Student: The target is a DNA-binding MarR family transcriptional regulator from Actinomycetes.

Target sequence: MMRNTRGRRYHSPVADDGSGELGDLLMRAARTQRRRWRDALAPWDLSPHQARALRVVCERDGVRLSDLADSLHIAPRSATEVADGLQERGLVERTPDPGDRRAVLLRPTEEGRRIRGEVGRARAADSAELFARLGEEDRTTLARILRTLAG

Starting binder: NEFEGLSLDELINVLGFAYFISQMAANAEEGEEEEDEEEEEELEREYEEFPAALSDEELKLAIALAAQ

Predicted starting complex, target first:
């Protein structure tokens, strides 16, 4: 738009290469996926970060808190809060590192492994439901297009 | 191609986050004069929550893509 030289909002999406509009649509699709996922976690009363942390702990079976923070891309204090929440719910536990008794590792409990499995299946089902309106050919074409855009 | 192993939902998350980061970076240079505090708070919440939907490797890909 002419009056605000800074305002990309007034950069009309009519820049004919279409990149701004496509980016907005892509981001909206990602937001829809995240909102659906957050809502799908309600039965377990888990936040998205807690669900991701549980998966990482289950996959690595013995992860240091600092490594968890790195994997989650969050501050160490936030990783501690996430781990504490999971431990309070009986989903993970802290154990001594066999190779260094001063170090503490996060490991899943039996209940943690069970919940991780349930959550993983729920995520897969949610994703399948989201894309169910697309035919198989359209899903394949969309994936190919997105890979082209990414690469 | 680093993206060939990603499913459709993973591709959308990676590309969506990369685009989101790029838009935030572009806006930050102007000292961002948002008049709508609700919109600004929602953007900050989204930035904090978005990574939870991605794996560690998807996050690295999104960040690298946004830097291009």
């Amino acid at each position: 738009m002419m009056r605000n030289t800074r305002g990309r909002r007034y950069h009309s999406p009519v820049a004919d290469d279409g990149s701004g509009e496509l980016g907005d649509l892509l981001m909206r699709a990602a937001r829809t996926q995240r909102r659906r996922w957050r809502d799908a976690l309600a039965p377990w009363d888990l936040s998205p970060h807690q669900a991701r942390a549980l998966r990482v702990v289950c996959e690595r079976d013995g992860v240091r808190l600092s490594d968890l923070a790195d994997s989650l891309h969050i501050a160490p204090r936030s990783a501690t809060e996430v781990a504490d929440g999971l431990q309070e719910r009986g989903l993970v536990e802290r154990t001594p590192d066999p190779g260094d008794r001063r170090a503490v590792l996060l490991r899943p409990t039996e209940e943690g492994r069970r919940i991780r499995g349930e959550v993983g299946r729920a995520r897969a089902a949610d994703s399948a439901e989201l894309f169910a309106r697309l035919g198989e050919e359209d899903r394949t074409t969309l994936a190919r297009i997105l890979r082209t855009l990414a690469g | 191609n680093e993206f060939e192993g990603l499913s459709l939902d993973e591709l959308i998350n990676v590309l969506g986050f990369a685009y989101f980061i790029s838009q935030m970076a572009a806006n930050a240079e102007e000292g961002e004069e948002e008049e709508d505090e609700e919109e600004e708070e929602e953007l900050e919440r989204e930035y904090e929550e978005f990574p939870a939907a991605l794996s560690d490797e998807e996050l690295k890909l999104a960040i690298a893509l946004a830097a291009q």

All structures and outcomes here are model predictions, untested by experiment. What does Ala52Leu do in the binder?

Tutor: It scores above the starting design and becomes the parent. Ala52, in the binder's second helix, rests against target Pro48 and His49. Leucine keeps both and also reaches target Trp37 and Arg52, so it probably fills space that alanine leaves empty.

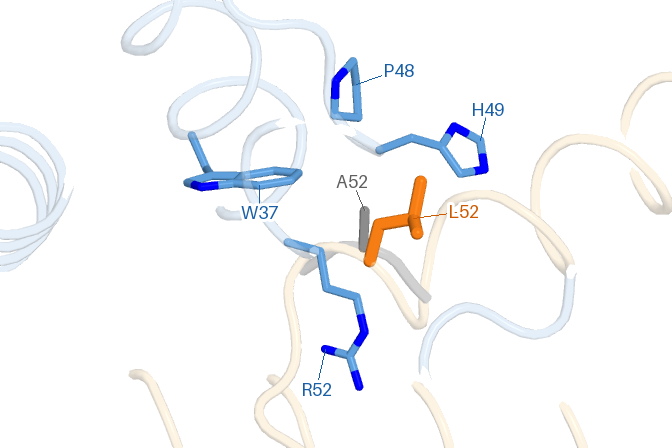
Ala52Leu, with the old side chain gray, the new one orange, and target Trp37, Pro48, His49 and Arg52 blue. Dashes in these pictures mark polar contacts in a single prediction; the description keeps to bonds found in a majority of the models.

Student: What about Gly16Ala/Ala53Ser?

Tutor: The calculation favors the pair, and both carry forward. In the first helix, Gly16 only grazes the target, whereas alanine sits against target Leu26 and may steady the helix. Ser53 keeps the backbone hydrogen bond to target Arg123 and the contact with Trp37, and adds Arg34. Neither swap can be credited separately.

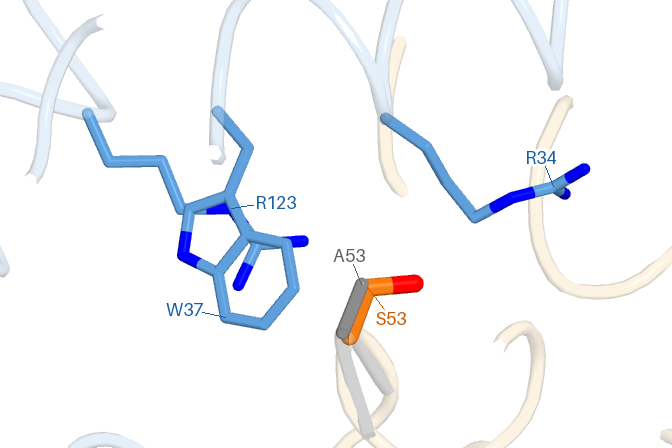
Ala53Ser beside target Arg34, Trp37 and Arg123.

Student: How does Tyr19Ala/Glu46Arg fare?

Tutor: It comes out far behind, with no reliable placement on the target. In the parent, Tyr19 in the first helix covers target Gly23 and Met27, while Glu46 in the second forms salt bridges with target Arg31 and Arg34. Removing the ring and reversing the charge could each be costly.

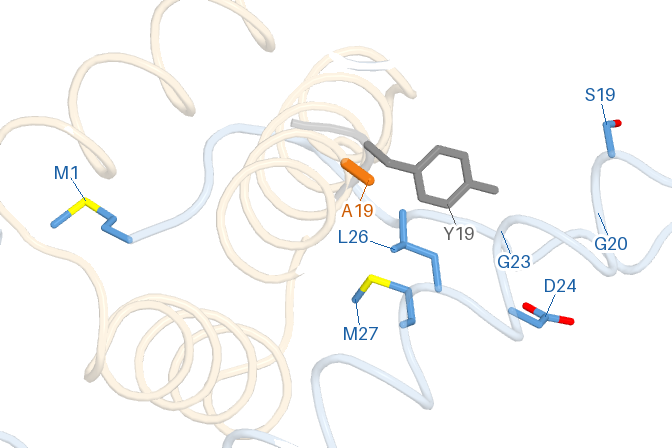
Tyr19Ala with nearby target residues, including Gly23, Asp24 and Met27.

Student: And Ser55Gln?

Tutor: It is strongly disfavored. In this binder loop, either residue only brushes target Arg52 and Arg55. Binder Ser53 loses its contact with target Trp37, but the contacts do not really explain so large a drop.

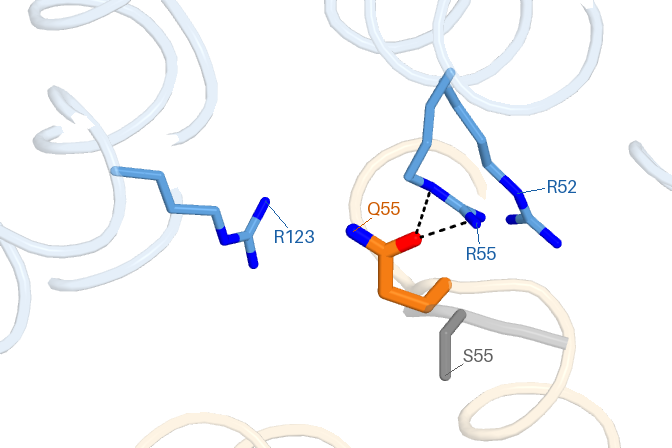
Ser55Gln near target Arg52, Arg55 and Arg123.

Student: What happens with Phe3Ile?

Tutor: The design scores below the parent. Phe3, in the binder's opening loop, lies against target Ala150. Isoleucine touches target Arg147 as well, while binder Ser53 loses target Arg34. Perhaps a flat ring suits this surface better than a branched chain.

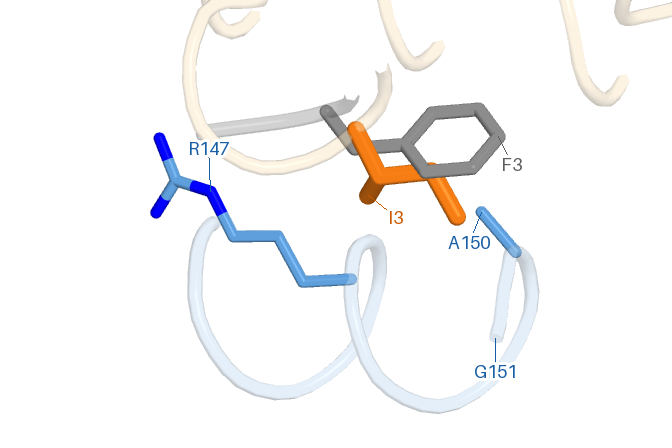
Phe3Ile beside target Arg147, Ala150 and Gly151.

Student: What does Leu11Pro do?

Tutor: It is predicted to diminish binding sharply, and no dependable complex emerges. Leu11 nestles against target Leu146 and Arg147 from the first helix. Proline lacks both leucine's reach and the backbone NH that a helix uses, so it likely disturbs the helix along with the contact.

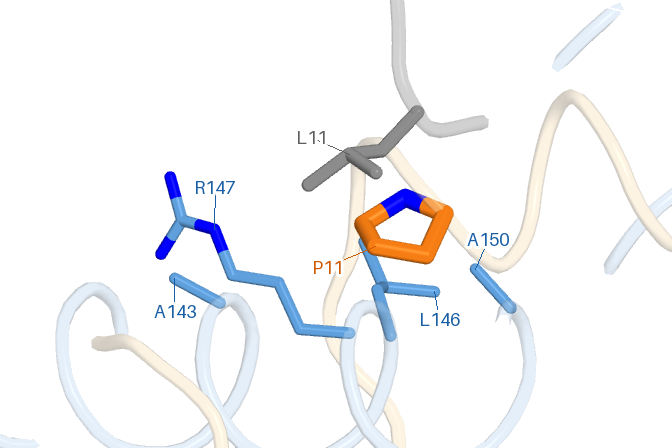
Leu11Pro laid onto the parent's pose, with target Ala143, Leu146, Arg147 and Ala150.

Student: How about Leu54Asp?

Tutor: That lands far below the parent. The binder shifts, and this loop residue's backbone hydrogen bond moves from target Arg52 to Arg55. Binder Phe50 also comes away from target Met27 and Ala30. An acid may look suited to those arginines, but leucine seems to help hold the arrangement together.

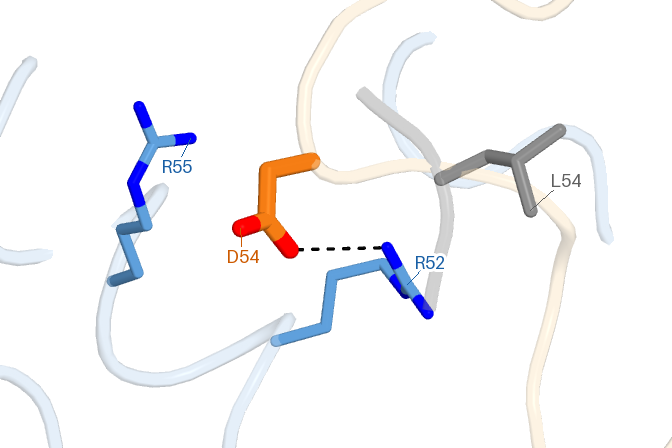
Leu54Asp near target Arg52 and Arg55, with the old binder laid onto the new pose.

Student: And Glu46Tyr/Leu59Arg together?

Tutor: The calculation heavily disfavors them. Tyr46 lies against target Met27 and Arg34 but gives up glutamate's salt bridges. In the third helix, Leu59 hardly meets the target; arginine there hydrogen-bonds to target His73 but brings positive charge near target Arg52. The binder shifts, and either change in charge could be responsible.

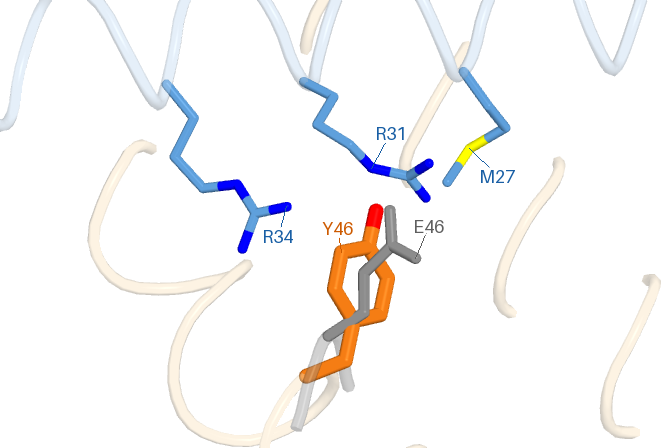
Glu46Tyr with target Met27, Arg31 and Arg34.

Student: What comes of Ser55Ala?

Tutor: It falls far behind in the prediction. Contact with target Arg52 and Arg55 stays marginal, while binder Ser53 loses its backbone hydrogen bond to target Arg123. Since a larger and a smaller residue both do badly, serine may matter for the binder's own shape, perhaps by capping the third helix.

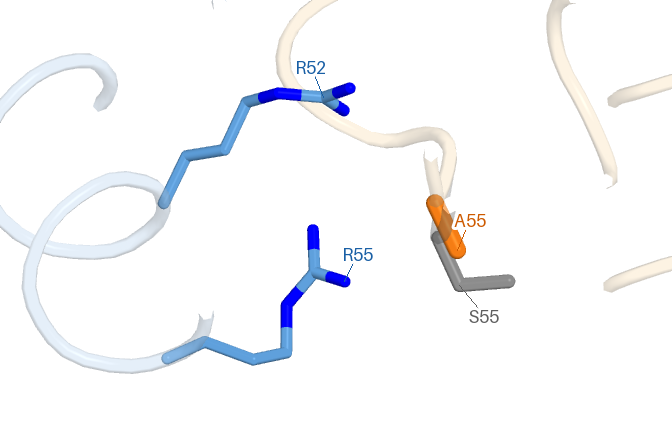
Ser55Ala near target Arg52 and Arg55.

Student: Where does Leu11Met/Glu46Asp stand?

Tutor: Below the parent. Met11 keeps target Leu146 but trades Arg147 for Ala143, and binder Leu6 loses its backbone hydrogen bond to that arginine. Asp46 still pairs with target Arg31 and Arg34. The loosening around Arg147 is a plausible cause, though the shorter acid may contribute.

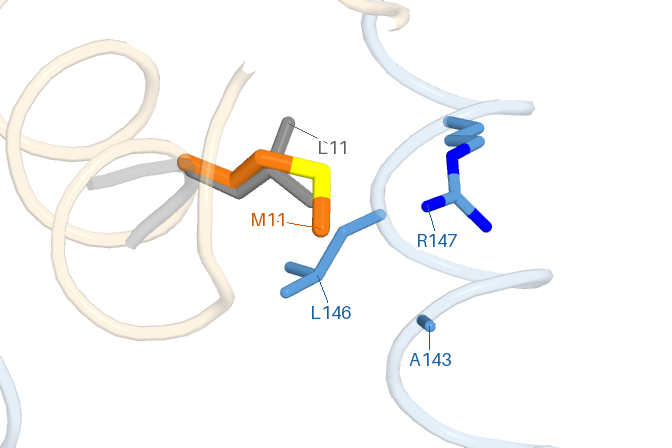
Leu11Met beside target Ala143, Leu146 and Arg147.

Student: What about Leu52Tyr?

Tutor: It scores far below the parent. Tyrosine keeps target Pro48 and His49 and reaches Ile74, but loses Trp37 and Arg52. Alanine lacks those same contacts, which suggests that leucine has the size and shape to fit here.

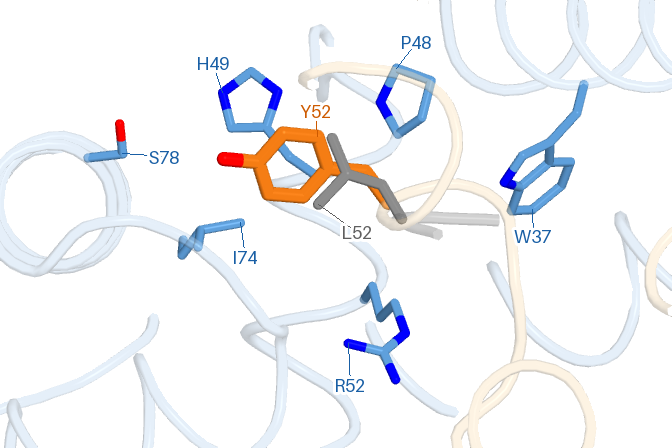
Leu52Tyr among target Trp37, Pro48, His49, Arg52, Ile74 and Ser78.

Student: And Asp9Glu?

Tutor: This swap is predicted to boost binding and gives the new parent. In the first helix, both acids hydrogen-bond to target Ser127 and make a backbone hydrogen bond with Gln33. Glutamate leaves target Phe131, settles against Gln33 and gains a salt bridge with Arg123. Its extra methylene probably supplies the reach for that pairing.

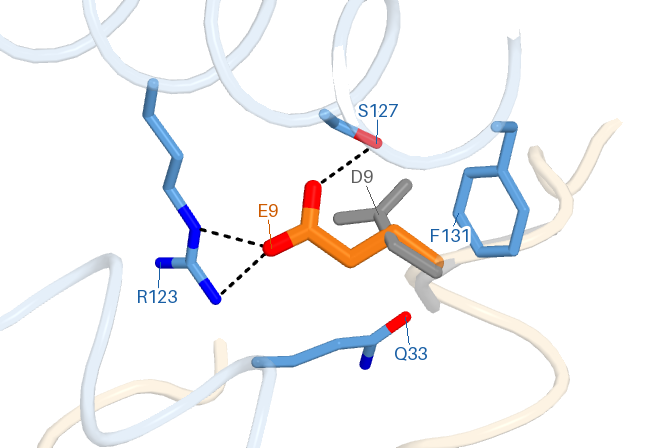
Asp9Glu with target Gln33, Arg123, Ser127 and Phe131.

Student: How does Glu4Asp/Tyr19Arg compare?

Tutor: It comes out far behind. Arg19 stays against target Gly23 and Met27, adding a hydrogen bond to the Gly23 backbone and a salt bridge with Asp24. However, the binder shifts, and its loop positions 4 and 6 lose their backbone hydrogen bonds to target Arg147. A new salt bridge need not improve the whole design.

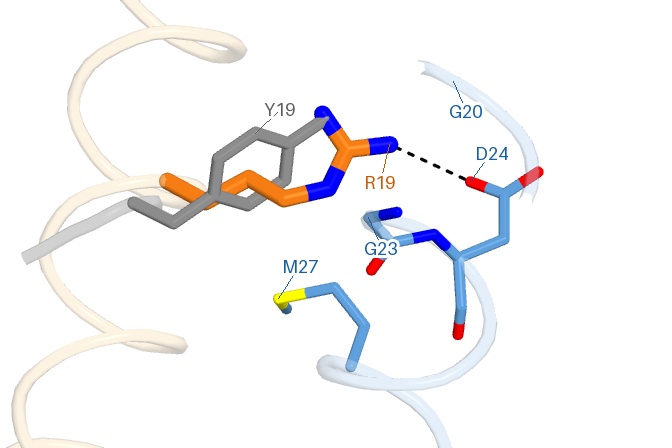
Tyr19Arg, from the paired swap, with target Gly20, Gly23, Asp24 and Met27.

Student: What does Tyr19Arg do alone?

Tutor: It is strongly disfavored, so it can cause a large drop without Glu4Asp. Arginine still touches target Gly23 and Met27, without the salt bridge, and binder Ile12 loses target Leu146. Tyrosine's broad ring probably covers this patch better than a flexible, charged chain.

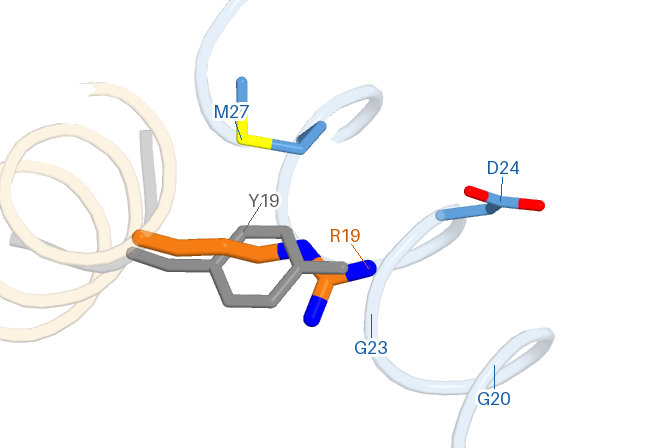
Tyr19Arg alone, with target Gly20, Gly23, Asp24 and Met27.

Student: What happens with Glu2Pro?

Tutor: It scores about level with the parent, so Glu2 stays. Neither residue makes lasting contact with the target, which may explain why this end of the binder tolerates the swap.

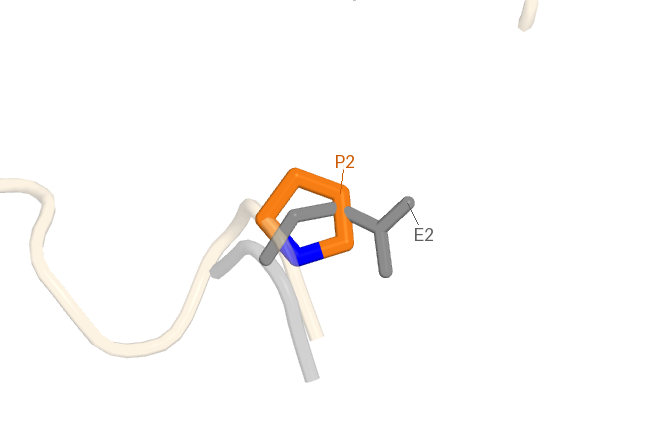
Glu2Pro, with no target residue close enough to draw.

Student: How about Glu46Leu?

Tutor: It is predicted to diminish binding greatly. Glu46 lies along target Met27 and Arg31 and forms salt bridges with Arg31 and Arg34, whereas leucine finds no stable contact. This single swap supports the idea that those arginines need a negative partner.

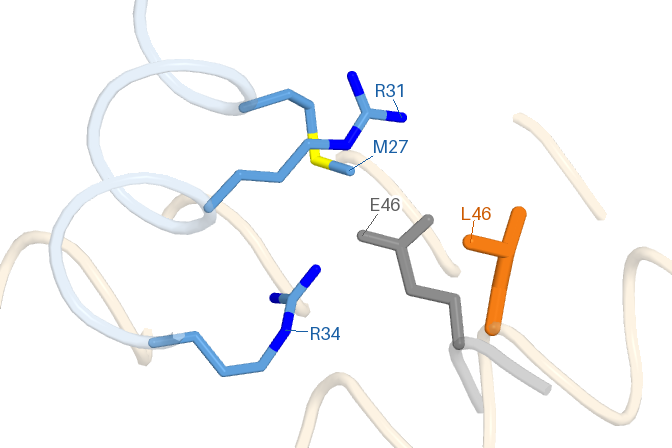
Glu46Leu near target Met27, Arg31 and Arg34.

Student: And Tyr19Arg/Glu48His?

Tutor: The design ends up far behind the parent and cannot be placed on the target with confidence. Glu48, in the second helix, has no consistent target contact to lose. Replacing the ring over target Gly23 and Met27 with arginine is already costly alone, so histidine's effect remains unknown.

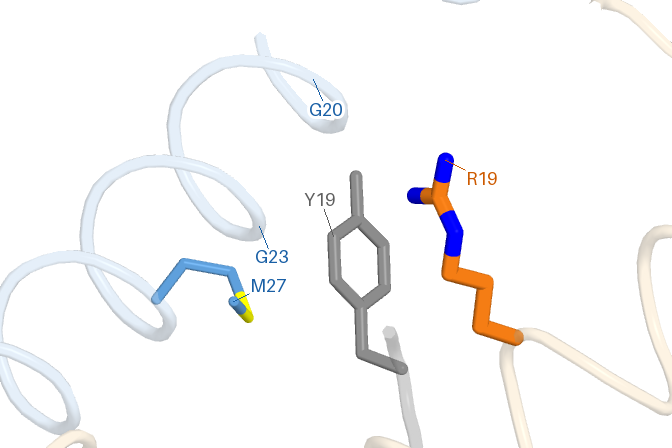
Tyr19Arg laid onto the parent's pose, with target Gly20, Gly23 and Met27.

Student: Which design is best overall?

Tutor: The one carrying Asp9Glu/Gly16Ala/Ala52Leu/Ala53Ser. It scores far above the start, and its interface is predicted with confidence.

Its sequence is: NEFEGLSLEELINVLAFAYFISQMAANAEEGEEEEDEEEEEELEREYEEFPLSLSDEELKLAIALAAQ

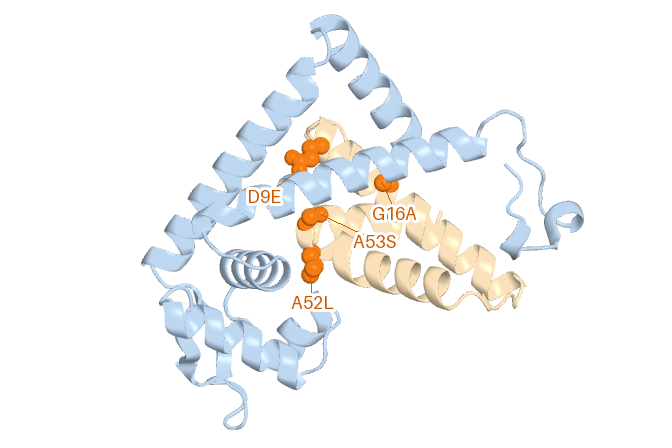
The final complex, with the target pale blue, the binder pale orange and the side chains that differ from the start as orange spheres.

Student: So what does this target want from a binder?

Tutor: The predictions favor a hydrophobic helical face with acids placed to meet target arginines. Binder Leu8, Leu11, Ile12 and Leu15 cover the patch around target Leu26, Phe131 and Leu146, though of these only Leu11 is varied. Binder Tyr19, Phe20 and Phe50 gather around target Met27, and the opening loop's backbone holds target Arg147.

The calculation prefers glutamate at binder position 9 for target Arg123 and at 46 for target Arg31 and Arg34. It also favors aromatic rings at 3 and 19, leucine at 52 beside target Trp37, and Ala16 with Ser53 as a pair. Binder Leu54 and Ser55 are best kept, although their side chains do little directly with the target. The predictions argue against proline at 11, arginine at 19, tyrosine at 52 and removing the negative charge at 46.